Target, a phage protein (possibly one domain of it): MTSAIKISEKDKVFQIATEAGWVERTGMQVTIDEIGFAIYPERTLTQVFLHVNEISSGASLLNYPINLIDFLDVTTRNTAIEFYKDKVIPLIQKKIEANGLDKFRKEVEKAKSYMLEKYGERPKIKDFEEELK

Starting binder, a nanobody: QVQLQESGGGSVQPGGSLTLSCAASGYTSSIGVSGWFRQAPGKENEGVAAINNYFGLETYADSVKGRFTISRDNAKDTVYLRMNSLKPEDTAIYYCASKGPTSRRGSSLDYWGQGTQVTVSS

The predicted pose of the binder on its target:
Amino acid sequence: MTSAIKISEKDKVFQIATEAGWVERTGMQVTIDEIGFAIYPERTLTQVFLHVNEISSGASLLNYPINLIDFLDVTTRNTAIEFYKDKVIPLIQKKIEANGLDKFRKEVEKAKSYMLEKYGERPKIKDFEEELK
Amino acid sequence: QVQLQESGGGSVQPGGSLTLSCAASGYTSSIGVSGWFRQAPGKENEGVAAINNYFGLETYADSVKGRFTISRDNAKDTVYLRMNSLKPEDTAIYYCASKGPTSRRGSSLDYWGQGTQVTVSS
Repeated sequence: MTSAIKISEKDKVFQIATEAGWVERTGMQVTIDEIGFAIYPERTLTQVFLHVNEISSGASLLNYPINLIDFLDVTTRNTAIEFYKDKVIPLIQKKIEANGLDKFRKEVEKAKSYMLEKYGERPKIKDFEEELK
Repeated sequence: QVQLQESGGGSVQPGGSLTLSCAASGYTSSIGVSGWFRQAPGKENEGVAAINNYFGLETYADSVKGRFTISRDNAKDTVYLRMNSLKPEDTAIYYCASKGPTSRRGSSLDYWGQGTQVTVSS
């Protein structure tokens, strides 16, 4: 059975759960089996990662280290979509499939409850350009 | 239609520093990523550092992390490679290269400079 994959038309601002509370990050929304994921880049001192967070909880799912060749290969949103479909989305699907969709959704609900208790309500997702108004 | 010109190469002792420059001219708005590559005699070309306009970030090869810094001056259309704590293993011809936003994934970089020699020896 093929998972339904939907990719947002625009970059979006997400609220990601951290020890300091909710922080904003900008990236791409990918919806798989009606579950939203944020994919966004972040650099440590010398290494770039693509982080994947589940949107409703804000919880981290996985971190994809980008090597130099892959880093040079992504020049636009369209090539980023191609790269994510090739290298990142299969890893998200593997995480969902490891325990099955029903159990994965239960884990999301647990994470939502935890984050709500710790940090309060997660802010709504909005299109990047809407913040400029 | 982009031309790239490297400068700043030369000879230094181990532990020394050099800064390379890559000046871009022509239709520079077509540059999506820029990078530095190097080739030592008898070795394959290897990536050293890159700046990515889409991600808004930079990254480095493991062999140069903590020693090299890539940066850009958009007003001058120039990319720099600041090289500190140089080692004999850094000896190579250094090339700057760039790739436009319409280039396909997996393709070669679109524009290359002529190269500048860096030699690190005692």

The site centres on the target's L68 to D86, where two helices flank a loop of V74, T75 and T76. Neighbouring strands contribute P41, R43, V48 and L50. Numbering is sequential along each chain, not by an antibody scheme. All structures and binding effects here are computed, not measured. Each variant is compared with the parent, the best design so far.

## Variant 1

Q: What do V33L in CDR1 and E58D in CDR2 do?

A: The predicted effect is negative. L33 still rests against target L72 and T75, while the shorter D58 keeps the salt bridge to target R43 and adds a backbone hydrogen bond. These contacts do not explain the decline.

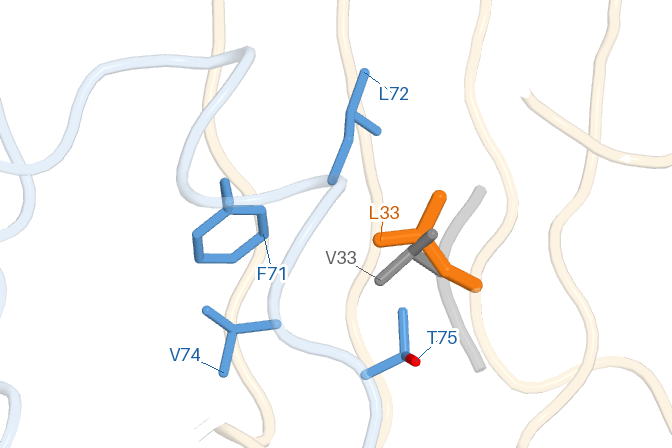
V33L near target L72 and T75, with the old side chain gray, the new one orange and target residues blue. Here and below, any dashes link polar atoms that lie close in one sampled model; the text counts only contacts that most of the models share.

## Variant 2

Q: What happens with Y54W in CDR2?

A: The predicted effect is strongly negative. Y54 lies along target V74 to R77 and A80, whereas the tryptophan variant cannot be placed reliably. The larger ring may not fit.

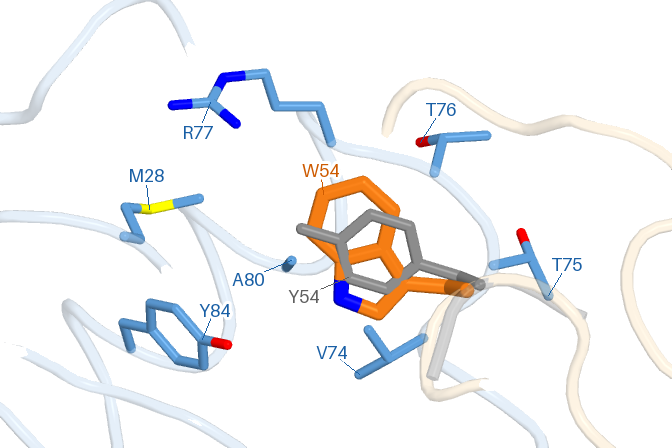
Y54W beside target V74 to R77 and A80.

## Variant 3

Q: How do S34M in CDR1 and L57I in CDR2 fare?

A: They have a large negative predicted effect. M34 makes no lasting contact. I57 keeps target V48 and F71 but loses P41, E42 and R43, perhaps because it branches closer to the backbone. Neither substitution is tested alone.

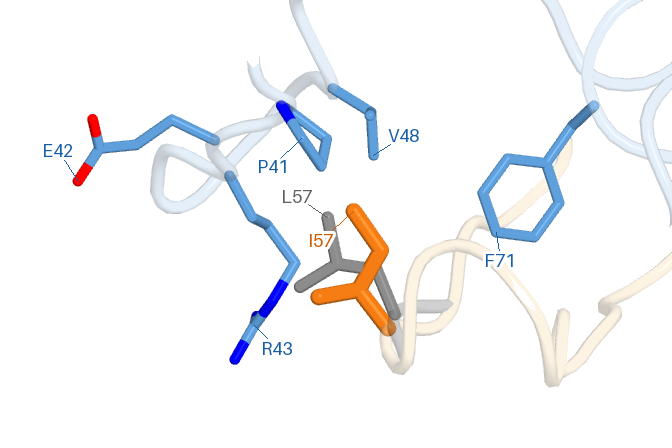
L57I with target P41, E42, R43, V48 and F71.

## Variant 4

Q: What follows from N52K in CDR2 with G100L in CDR3?

A: The prediction is sharply negative. N52 hydrogen-bonds to the backbone of target F71 and V74, and G100 grazes target T75. The variant has no dependable modelled position, and either larger side chain could be responsible.

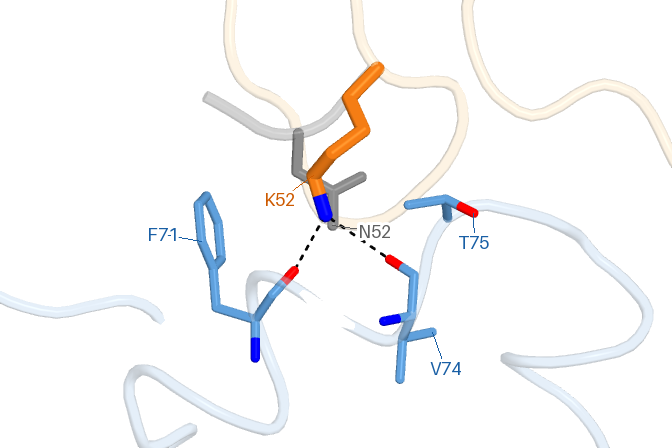
N52K near target F71, V74 and T75.

## Variant 5

Q: What does G32A do in CDR1?

A: Its predicted effect is positive, and it joins the parent. Glycine makes no lasting contact, but alanine's methyl group reaches target T75. This probably adds useful packing, although binder K99 loses its own contact with that threonine.

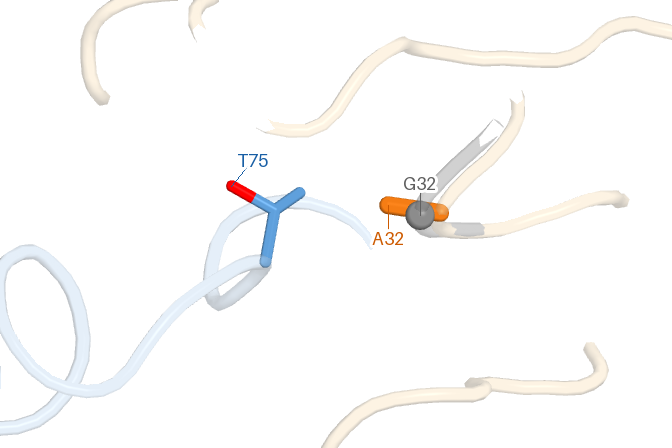
G32A beside target T75.

## Variant 6

Q: What comes of Y54K and F55Y in CDR2?

A: The pair is strongly negative in the prediction. Y54 covers the target's loop and F55 sits among target P41, L50, I66, F71 and V74, but the variant's placement is uncertain. Losing one ring or burying a hydroxyl on the other could each be costly.

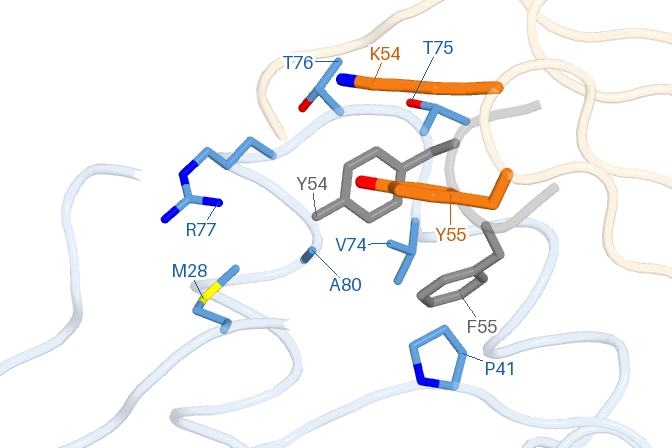
Y54K and F55Y with target P41 and V74 to R77.

## Variant 7

Q: How does the parent respond to G35Y in CDR1 and I51V in CDR2?

A: A large negative effect is predicted. V51 loses a marginal contact with target F71. Y35 touches target L68 and L72 and hydrogen-bonds to their backbone, but binder V33 and F37 both lose L72. The tyrosine may displace existing packing.

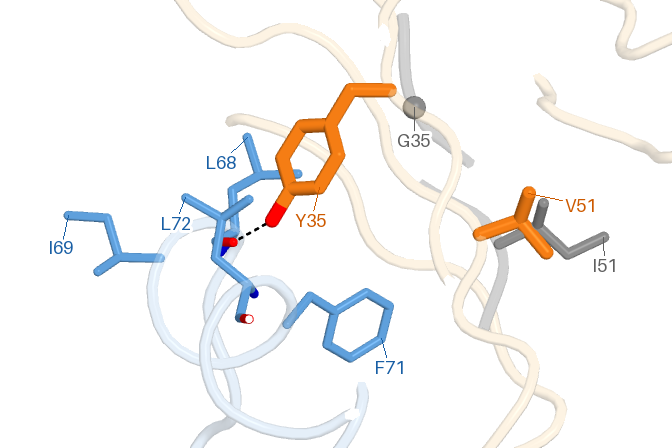
G35Y and I51V near target L68, F71 and L72.

## Variant 8

Q: What does V33I do in CDR1?

A: The predicted effect is negative. Like valine, I33 meets target L72 and T75. Binder K99 gains contacts with both but loses its salt bridge to target D73, and binder A50 leaves target L68 and L72. These shifts may outweigh the added packing.

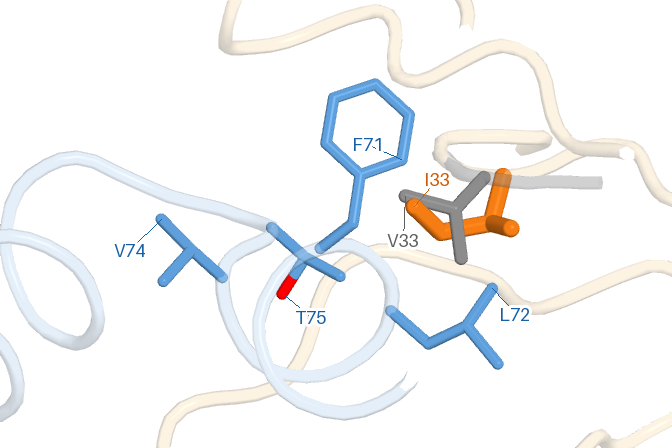
V33I beside target L72 and T75.

## Variant 9

Q: What results from F55W in CDR2 and S103D in CDR3?

A: The predicted effect is positive, so both are carried forward. W55 keeps the phenylalanine's hydrophobic contacts and adds a hydrogen bond to target Y84, as an indole NH can. Where S103 only brushes the target, D103 hydrogen-bonds to its T76 and N78. Either or both may account for the gain.

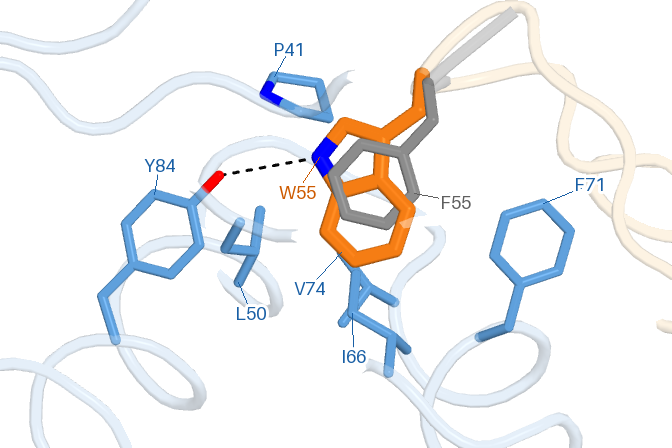
F55W among target P41, L50, I66, F71, V74 and Y84.

## Variant 10

Q: What does P101K do in CDR3?

A: The predicted effect is neutral, and the parent stays. Proline here only skims target T75 and T76. Lysine leans on T76 but forms no salt bridge, so it apparently adds little.

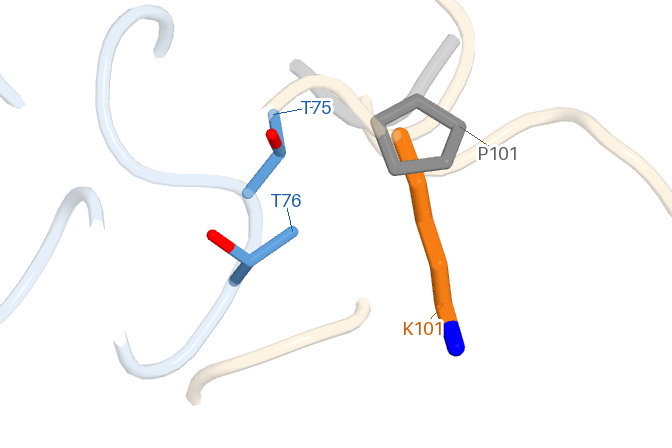
P101K near target T75 and T76.

## Variant 11

Q: How does Y54Q fare in CDR2?

A: It is strongly negative by prediction. Q54 keeps target T75 and T76 and hydrogen-bonds to the R77 backbone, but loses V74 and A80. Together with the tryptophan result, this suggests the surface suits a ring of tyrosine's size.

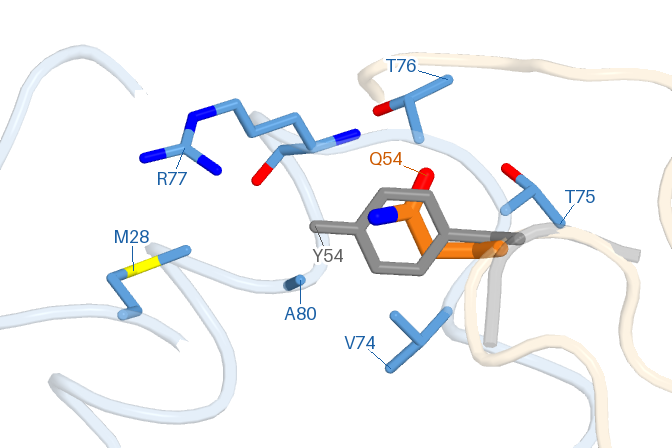
Y54Q beside target V74 to R77 and A80.

## Variant 12

Q: What happens with G100P in CDR3?

A: Predicted binding is essentially unchanged, so the parent stands. Both residues just graze target T75, and small gains and losses elsewhere seem to cancel. The loop appears to tolerate proline's stiffness here.

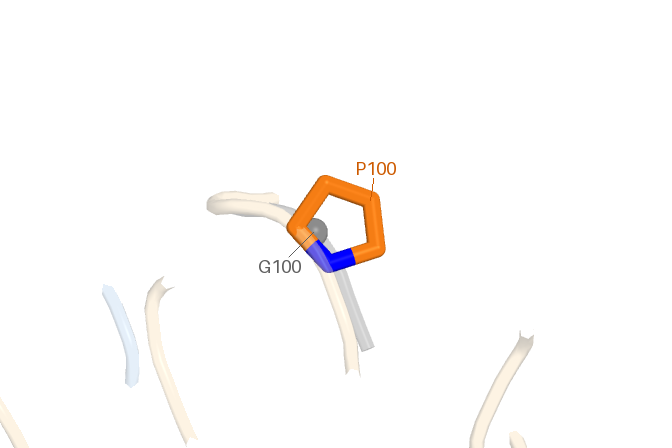
G100P, with no target residue close enough to be drawn.

## Variant 13

Q: What do E58D in CDR2 and P101V in CDR3 do together?

A: Their predicted effect is negligible, and neither is kept. D58 preserves the salt bridge to target R43, and V101 stays marginal to target T75 and T76. This hints that V33L drives the decline in variant 1, though the parents differ.

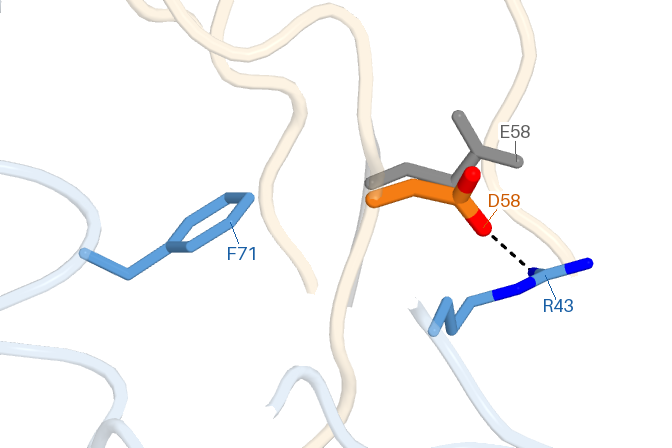
E58D with target R43 and F71.

## Variant 14

Q: What follows from S34I in CDR1 and L109M in CDR3?

A: The prediction is neutral, leaving the parent in place. S34 only brushes target L72, and neither new side chain holds a target contact. Binder K99 again loses its salt bridge to target D73, so that bridge seems dispensable.

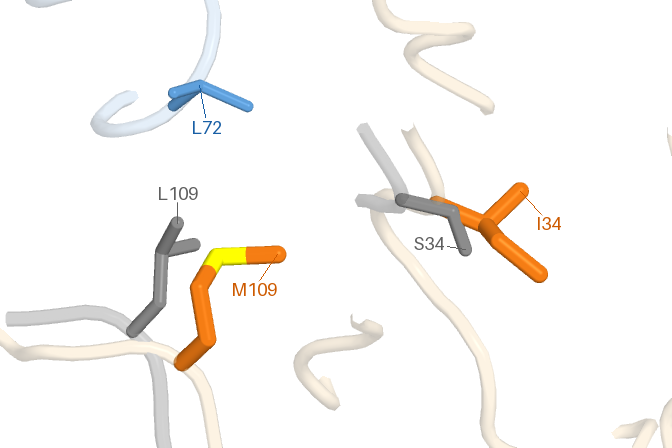
S34I and L109M with target L72.

## Variant 15

Q: How do N52K in CDR2 and R105K in CDR3 fare?

A: The predicted effect is heavily negative. K52 loses both hydrogen bonds to the target backbone. R105 pairs with target D73 and lies across T79, E82 and F83, while K105 hardly reaches the target despite having the same charge. Both variants containing N52K fall sharply, but neither isolates it.

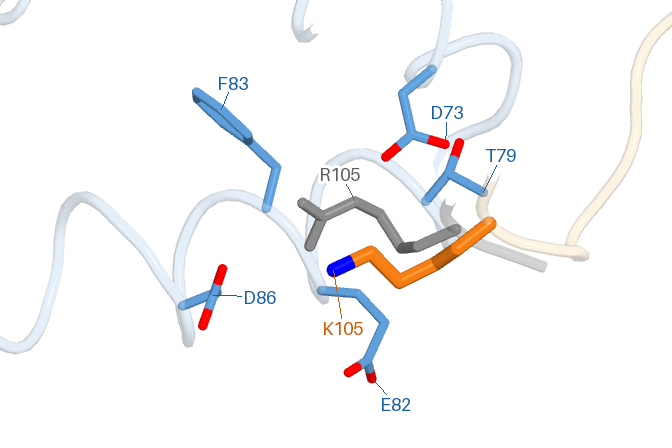
R105K near target D73, T79, E82, F83 and D86.

## Variant 16

Q: What happens when V33I in CDR1 is combined with P101K in CDR3?

A: The predicted effect is positive, and both enter the parent. I33 retains target L72 and T75, and K101 remains peripheral. Elsewhere, binder W55 gains target D70 and F83, and binder G56 forms a backbone hydrogen bond to target R43, while binder F37 and A50 lose target L72.

Alone, V33I is negative on an earlier parent and P101K is neutral on this one. The gain may reflect a small resettling of the interface that depends on the surrounding sequence.

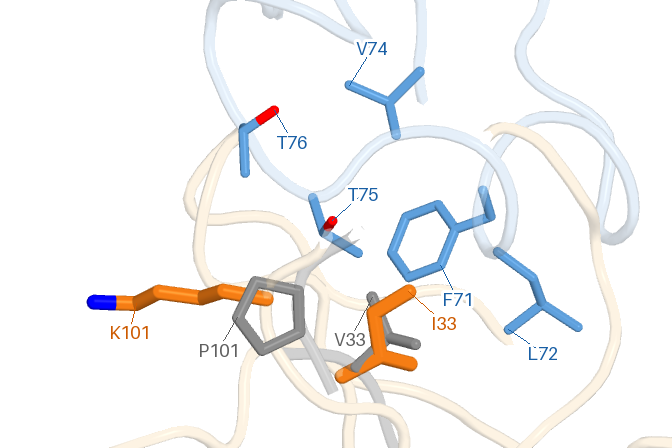
V33I and P101K with target L72, T75 and T76.

## Variant 17

Q: What do W55L in CDR2 and T102S in CDR3 do?

A: A large negative effect is predicted. S102 keeps the backbone hydrogen bond to target T75. L55 touches only target P41 and F71, giving up most of tryptophan's contacts and its hydrogen bond to target Y84. An underfilled pocket is the likelier cause, though the substitutions are not separated.

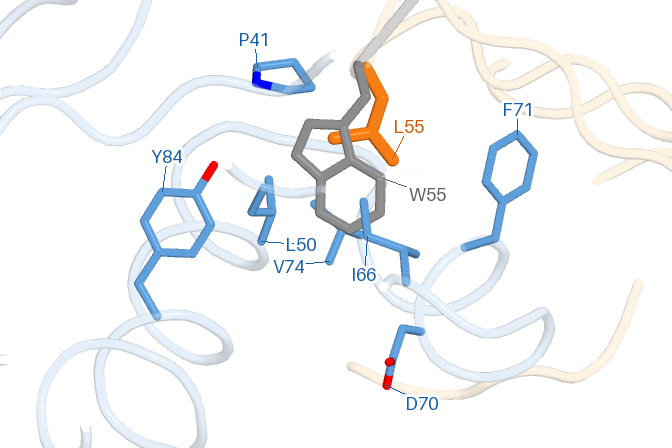
W55L among target P41, L50, I66, F71, V74 and Y84.

## What the target wants

The best design is variant 16, which carries G32A, V33I, F55W, P101K and S103D. It is predicted to bind far better than the start, with a confidently modelled interface.

Its sequence: QVQLQESGGGSVQPGGSLTLSCAASGYTSSIAISGWFRQAPGKENEGVAAINNYWGLETYADSVKGRFTISRDNAKDTVYLRMNSLKPEDTAIYYCASKGKTDRRGSSLDYWGQGTQVTVSS

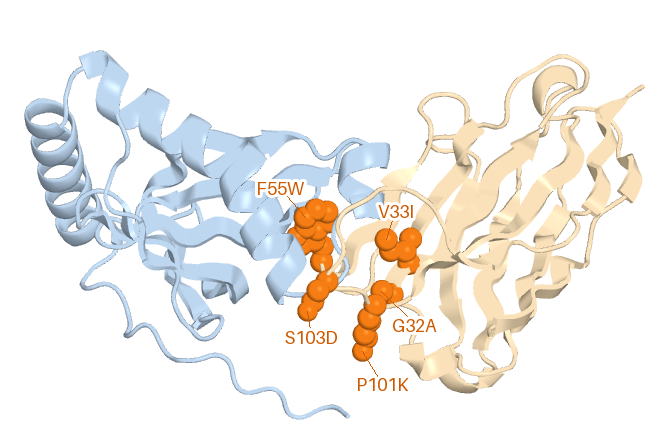
The final complex, with the target pale blue, the binder pale orange and changed side chains as orange spheres.

The predictions favor an interface built around CDR2. Binder position 55 suits a large aromatic residue, with tryptophan filling the pocket by target P41, L50, I66 and V74 and bonding to Y84. Position 54 prefers tyrosine along the target's loop. Binder N52 supplies short polar links to the target backbone, L57 covers target V48 and F71, and an acid at 58 pairs with target R43.

In CDR1, the predictions favor alanine at 32 against target T75 and a compact hydrophobic residue at 33 against target L72, with valine or isoleucine preferred according to context. In CDR3, the best design uses D103 to hydrogen-bond to target T76 and N78, and R105 to bridge target D73 and D86. Binder positions 100 and 101 tolerate some change.

The clearest thing to avoid is replacing Y54 with tryptophan or glutamine. Paired substitutions also argue, less directly, against lysine at 52 or 105, leucine at 55, isoleucine at 57 and bulk at 35, where new contacts come with the loss of existing ones.